# A nanobody against an archaeal peroxiredoxin

The target is an archaeal thioredoxin-dependent peroxiredoxin: MASLLAPGTVAPDFTARDQDGNPVRLEDLRGRPVVLYFYPADDTPGCTREACAFRDRIEAFRSAGALVFGVSTQDEASHREFRDKYALNFPLLADPTKELSRRYNALGLLGVAKRVTYVIGPEGTIRAAFQKVDPKAHEREALRAVAAIQGGTP

The starting binder is a nanobody (VHH): QVQLQESGGGLVQAGGSLRLSCAASGRTFYGYTFGWFRQAPGTEREFVAAIDWYFDKTYYADSVKGRFTISIDKAKNTVYLQMNSLKPEDTAVYYCAASRSYSDPRDMKYWGQGTQVTVSS

Here is the predicted structure of the unmutated complex.
């Protein structure tokens, strides 16, 4: 299994579409911290808990100037249903070609994304990378890493 | 790069309404702040309103609060300025502007060509 991309690594560039077909290009996000979290599948218990944790704390990410994106290998229609069902308030990126997941060493053996999270600094380098068993730990660790970028205490 | 095109300007009676549109180059602008500015002849360009694309956080100049509303249609990559209760003092060329959000948003990097709004008494 490929290990996570290390902190200090230039985050691989990508262009992906969100649940509404809008293109999202990593290079366009320079100037803000980016939380890019990968998850196996829409509307499953663990992935729902993870997405809802980010949803419920979105104001904390806003206050820290950070943008949150979820990524799975399902298509835009699946993401739209997931977004609508749980009132998610951040974009979900479709990766049906699996290339985004592969570039981030986040593609699992079954062709779905692993549950891994990257925090990318405003300069475009990886500042934190983690893979936690607890789906809710991803929101907490991502926010801690974003706070560290601003020089604040966790 | 980023291209912005305003539309919706024109002549309107005092007390009337206009809606300005700003079409961005067909991409998603997560990470950007968009703004409207205006400039009357012989004056400096002044801030009117701004909106953060991702969070929908809005900001208004005191002179337009309660009368103007900035909004986004993210699916159409379009920013709007709904102008109600217009006054002759609102007569100006209105410009759409954009900047990346982690730089000073008052230092807008990208500008449209402007659209004329004229409010007659």
């Amino acid at each position: 299994m490929a290990s996570l991309l290390a902190p200090g690594t230039v985050a691989p560039d990508f262009t992906a579409r969100d649940q509404d077909g809008n293109p999202v290009r990593l290079e366009d996000l320079r100037g803000r911290p980016v939380v890019l979290y990968f998850y196996p599948a829409d509307d499953t218990p663990g992935c729902t808990r993870e997405a809802c944790a980010f949803r419920d704390r979105i104001e904390a990410f806003r206050s820290a100037g950070a943008l949150v994106f979820g990524v799975s290998t399902q298509d835009e229609a699946s993401h739209r249903e997931f977004r609508d069902k749980y009132a998610l308030n951040f974009p979900l990126l479709a990766d049906p070609t699996k290339e985004l997941s592969r570039r981030y060493n986040a593609l699992g053996l079954l062709g779905v994304a692993k549950r891994v999270t990257y925090v990318i600094g405003p300069e475009g380098t990886i500042r934190a990378a983690f893979q936690k068993v607890d789906p809710k730990a991803h929101e907490r660790e991502a926010l801690r890493a974003v706070a560290a970028i601003q020089g604040g205490t966790p | 790069q980023v291209q912005l095109q305003e539309s919706g300007g024109g002549l309107v009676q005092a007390g009337g309404s206009l809606r300005l549109s700003c079409a961005a180059s067909g991409r998603t602008f997560y990470g950007y702040t968009f703004g409207w500015f205006r400039q009357a002849p012989g004056t400096e360009r002044e801030f009117v309103a701004a909106i953060d694309w991702y969070f929908d956080k809005t900001y208004y100049a005191d002179s337009v609060k309660g009368r103007f509303t900035i909004s986004i249609d993210k699916a159409k990559n379009t920013v709007y300025l709904q102008m109600n209760s217009l006054k002759p003092e609102d007569t100006a060329v209105y410009y759409c502007a954009a900047s990346r959000s982690y730089s000073d948003p008052r230092d807008m990097k990208y500008w449209g060509q402007g659209t004329q709004v004229t409010v007659s008494s």

Numbering is sequential along each chain, with no antibody scheme applied. The site spans target strands carrying Val24, Leu67 and Phe69, along with neighbouring helices and loops, and all three binder CDRs reach it. The structures and binding changes here are computed, and none is confirmed by measurement.

Each round mutates the baseline, the best design so far.

## CDR1 and CDR2 against the target's strands

Q: In round 1, does R27F in CDR1 retain, exceed or fall short of the baseline's predicted binding?

A: It exceeds it and joins the baseline. Binder Arg27 only grazes target Asp28, whereas Phe27 rests against target Arg25. An aromatic ring can lie along an arginine side chain, which may explain the gain.

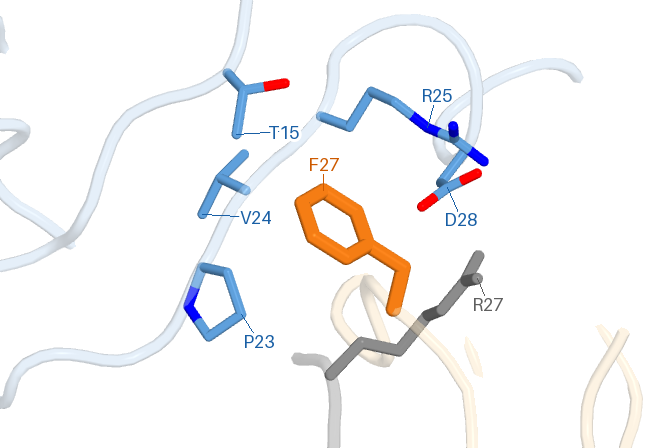
R27F near target Pro23, Arg25 and Asp28, with the old side chain in gray, the new one in orange and target residues in blue. The close-ups each come from a single predicted structure, whose polar contacts are dashed; the text counts only contacts that most of the models share.

Q: Can Y54Q in CDR2 out-bind the baseline in the model?

A: No, it falls short. Like Tyr54, binder Gln54 touches target Leu67 and Pro91 and hydrogen-bonds to the target's Val68 backbone, but it loses target Phe90. Binder Thr28 also drops a backbone hydrogen bond to target Asp28. This largely nonpolar patch probably suits a ring better than an amide.

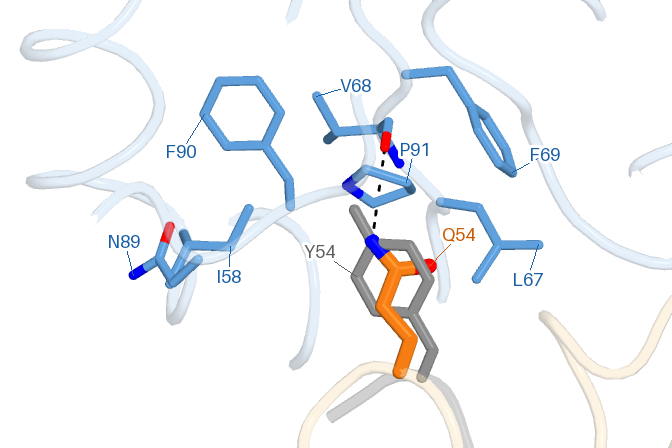
Y54Q beside target Leu67, Val68, Phe90 and Pro91.

Q: How does Y30F in CDR1 rate for predicted binding?

A: Very harmful, most likely, and no reliable bound arrangement emerges. Binder Tyr30 hydrogen-bonds to target Asp18 and nestles against target Val24, Phe69 and Pro91. Phenylalanine lacks the hydroxyl for that bond, but without a trustworthy structure the cause stays uncertain.

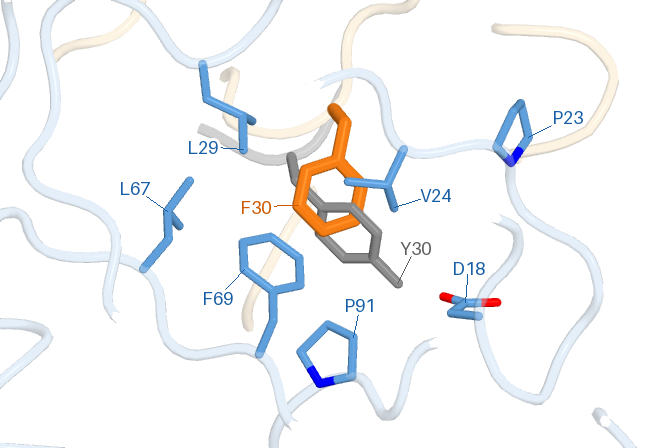
Y30F among target Asp18, Val24, Phe69 and Pro91.

## CDR3 and CDR2 beside the target's helices

Q: Is R100K in CDR3 expected to increase affinity?

A: Yes, an increase is expected, and Lys100 is carried forward. Binder Arg100 hydrogen-bonds to the backbone of target Arg30, while Lys100 bonds to that of target Asp28. The charge stays the same, so lysine's smaller tip may simply fit these backbone oxygens better.

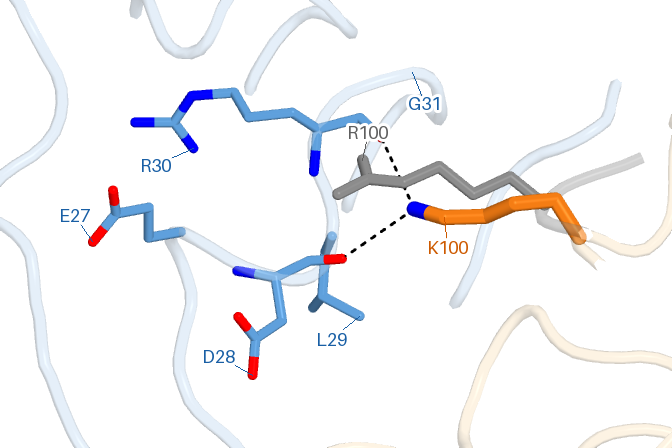
R100K near target Glu27, Asp28 and Arg30.

Q: Would F55W in CDR2 be a gain or a loss for modelled binding?

A: A loss. Binder Phe55 sits against target Ile58, Arg62 and Leu67, and Trp55 trades Leu67 for target Phe61. Binder Tyr54 also loses target Ile58, and binder Thr28 loses hydrogen bonds to target Arg25 and Asp28. The larger ring may nudge the whole nanobody out of position.

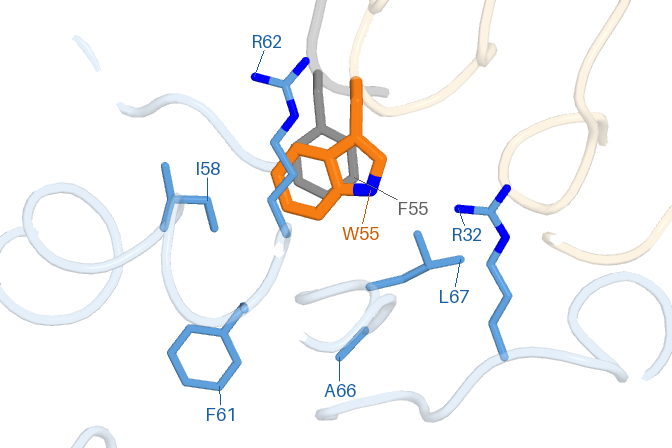
F55W beside target Ile58, Phe61, Arg62 and Leu67.

## CDR1 and the patch around target Pro91

Q: Does F27I retain, exceed or fall short of the baseline's computed binding?

A: It falls short. In the current baseline, binder Phe27 covers target Thr15, Pro23 and Arg25, while Ile27 merely brushes target Pro23 and Asp28. Hydrophobicity alone seems insufficient here, and the ring's reach and flat face probably matter.

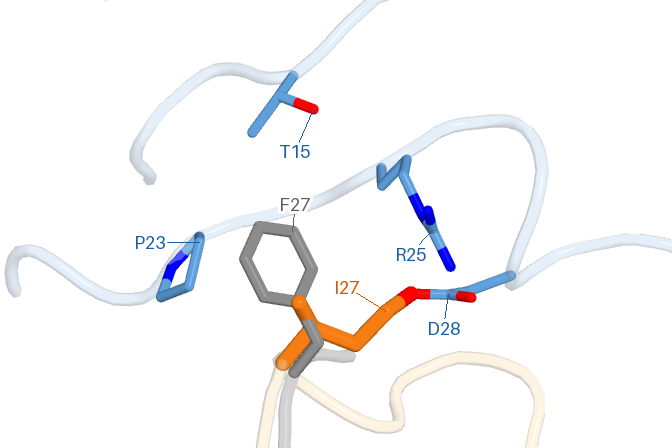
F27I near target Thr15, Pro23, Arg25 and Asp28.

Q: Can Y30M out-bind the baseline in the prediction?

A: No, it roughly ties, and Tyr30 stays. Binder Met30 keeps the contacts with target Val24, Phe69 and Pro91 but lacks the hydrogen bond to target Asp18. Elsewhere, binder Thr28 and Lys100 gain contacts while Tyr54 and Phe55 lose some.

The Asp18 bond therefore looks dispensable, and its loss alone cannot explain Y30F. Perhaps flexible methionine adapts where a rigid ring needs its hydroxyl.

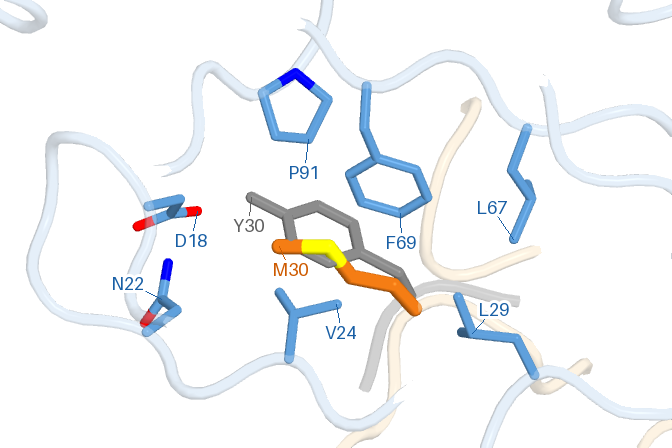
Y30M among target Asp18, Val24, Phe69 and Pro91.

Q: How does Y54K rate for modelled binding?

A: Severely harmful, most likely, with no dependable placement on the target. Binder Tyr54 lies against target Ile58, Leu67, Val68, Phe90 and Pro91 and hydrogen-bonds to the Val68 backbone. Lysine would remove the ring and put a charge among nonpolar groups, plausibly a greater cost than neutral glutamine.

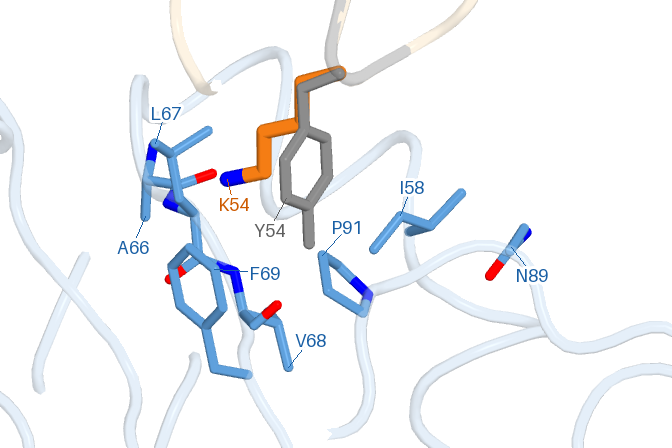
Y54K laid onto the earlier design's pose, near target Leu67, Val68 and Pro91.

Q: Is T28S in CDR1 expected to increase affinity?

A: Yes, an increase is predicted, and Ser28 enters the baseline. Like Thr28, binder Ser28 touches target Val24 and hydrogen-bonds to target Asp28 and the target's Arg25 backbone. It also reaches target Pro23.

In CDR2, Tyr54 gains target Phe69 but loses target Ile58 and Phe90, and Phe55 loses target Ile58 too. Shedding a methyl group may let CDR1 settle more comfortably while keeping its hydroxyl.

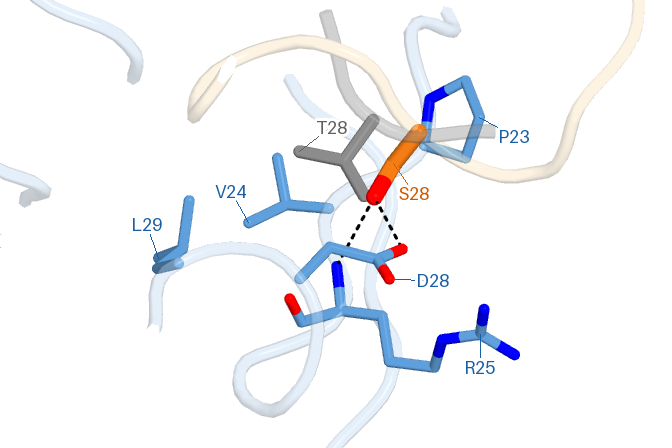
T28S beside target Pro23, Val24, Arg25 and Asp28.

## Around target Arg62 and Asp28

Q: Would K57T in CDR2 be a gain or a loss for predicted binding?

A: Neither one, so the baseline stands. Binder Lys57 and Thr57 both just skim target Arg62. Binder Phe55 regains target Ile58 with no evident benefit, and position 57 appears peripheral.

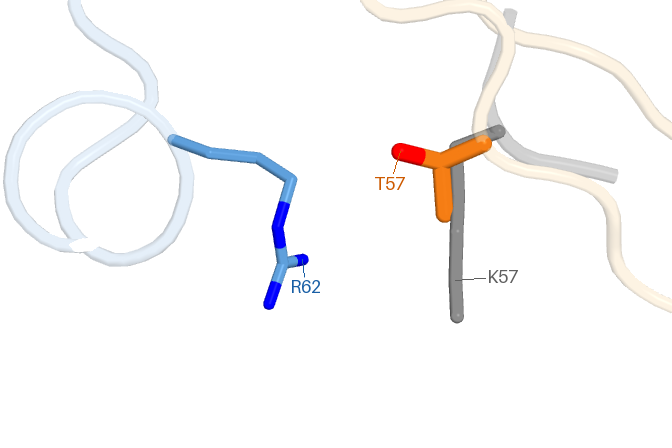
K57T near target Arg62.

Q: Does Y32S in CDR1 retain, exceed or fall short of the baseline's modelled binding?

A: It falls far short. Binder Tyr32 has only slight contact with target Asp28, and Ser32 makes no lasting contact. Yet binder Phe27 loses target Thr15, Pro23 and Arg25, a change that comes with a new salt bridge from binder Lys100 to target Asp28. Tyr32 may support the shape of CDR1.

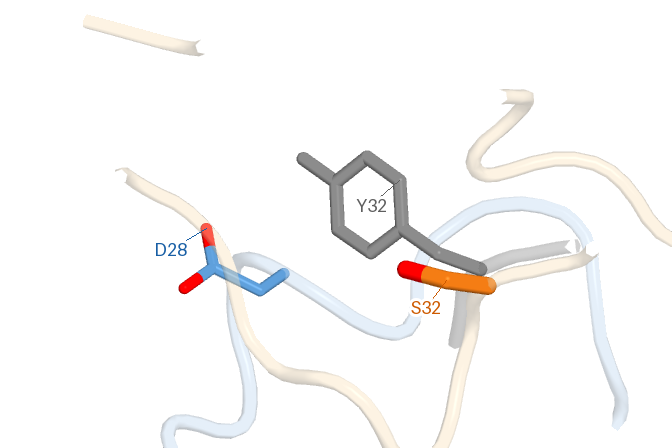
Y32S near target Asp28.

Q: Can K100W out-bind the baseline in the model?

A: No, it falls far behind. Binder Lys100 now hydrogen-bonds to the backbone of target Glu27 and leans on target Asp28, whereas Trp100 lies against target Gly31 instead.

Binder Thr33 and Lys57 gain contacts with target Arg32 and Arg62, respectively, but binder Phe27 loses target Thr15 and Pro23. A slender, positive hydrogen-bond donor seems to suit this acidic stretch better than a bulky ring.

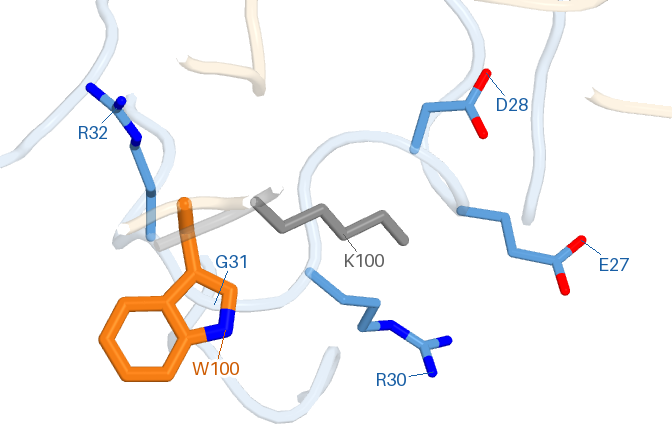
K100W near target Glu27, Asp28 and Gly31.

Q: How does Y32E rate for computed binding?

A: Very harmful, most likely, and the model finds no convincing complex. Glutamate at binder position 32 would bring a negative charge near target Asp28. Since uncharged serine also fares badly, losing the tyrosine may be the shared problem, with repulsion a possible extra cost.

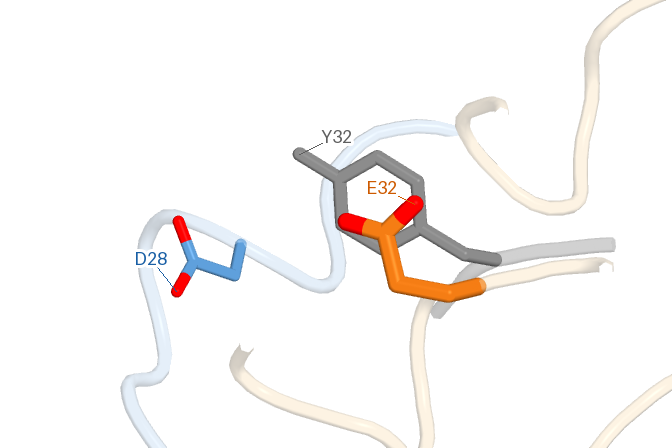
Y32E near target Asp28.

Q: Is S28Y expected to increase affinity?

A: No, a large decrease is expected. Binder Tyr28 gives up serine's hydrogen bonds to target Arg25 and Asp28. It spreads over target Thr15, Pro23 and Arg25, exactly the residues that binder Phe27 now loses. The new ring appears to displace its neighbour.

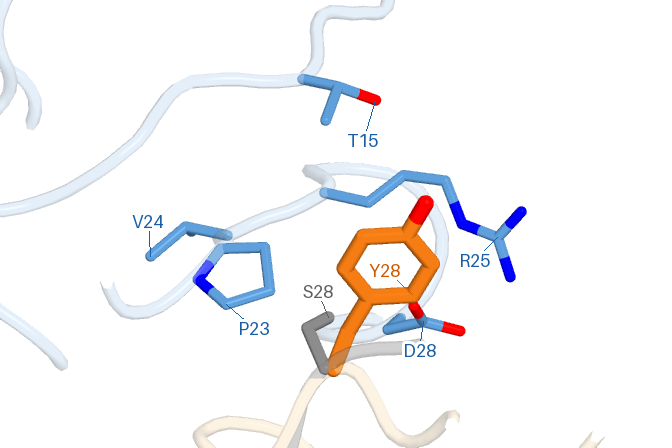
S28Y beside target Thr15, Pro23, Arg25 and Asp28.

## CDR2 and CDR3 at the edges of the site

Q: Would K57T together with S103R in CDR3 be a gain or a loss for predicted binding?

A: A gain, and both mutations are kept. Binder Thr57 still only skims target Arg62. Binder Ser103 has no stable contact, but the longer Arg103 hydrogen-bonds to target Gln150, and binder Thr33 gains a hydrogen bond to target Arg32.

Because K57T alone ties with this same baseline, S103R probably supplies the gain, though the two could act together.

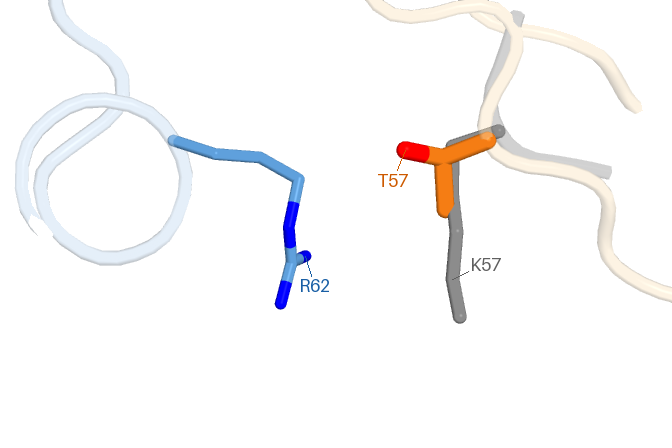
K57T near target Arg62.

## The whole interface

The best design carries R27F, T28S, K57T, R100K and S103R, and is predicted to bind far better than the start, with a confidently modelled interface.

Its sequence is: QVQLQESGGGLVQAGGSLRLSCAASGFSFYGYTFGWFRQAPGTEREFVAAIDWYFDTTYYADSVKGRFTISIDKAKNTVYLQMNSLKPEDTAVYYCAASKSYRDPRDMKYWGQGTQVTVSS

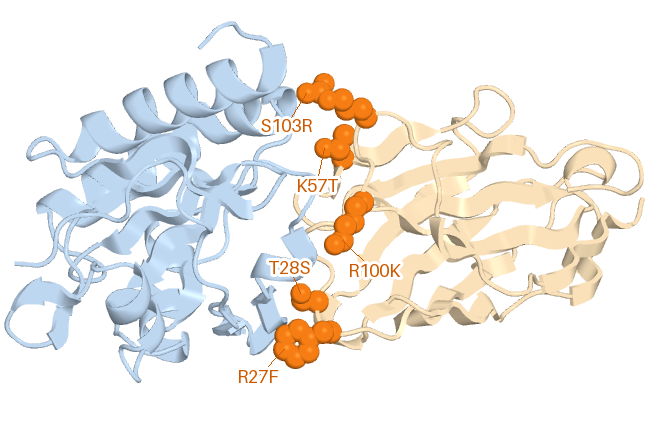
The final complex, with the target in pale blue, the binder in pale orange and side chains that differ from the start as orange spheres.

In CDR1, the predictions favor binder Phe27 over target Thr15, Pro23 and Arg25, beside a small hydroxyl-bearing Ser28 that bonds to target Arg25 and Asp28. Binder position 30 takes tyrosine or methionine against target Val24, Phe69 and Pro91. Binder Tyr32 is worth keeping despite its slight contact.

In CDR2, they favor binder Tyr54 on the nonpolar patch around target Leu67 and Pro91, with Phe55 against target Ile58 and Arg62. Binder position 57 accepts lysine or threonine.

In CDR3, they favor binder Lys100 by target Glu27 and Asp28 and, probably, Arg103 reaching target Gln150. The final model also has binder Thr33, Asp52 and Tyr102 engaging target Arg32, with Asp52 forming a salt bridge, though no round mutates these positions.

The predictions disfavor large rings at binder positions 28 and 100, tryptophan at 55, isoleucine or arginine at 27, phenylalanine at 30, serine or glutamate at 32, and glutamine or lysine at 54.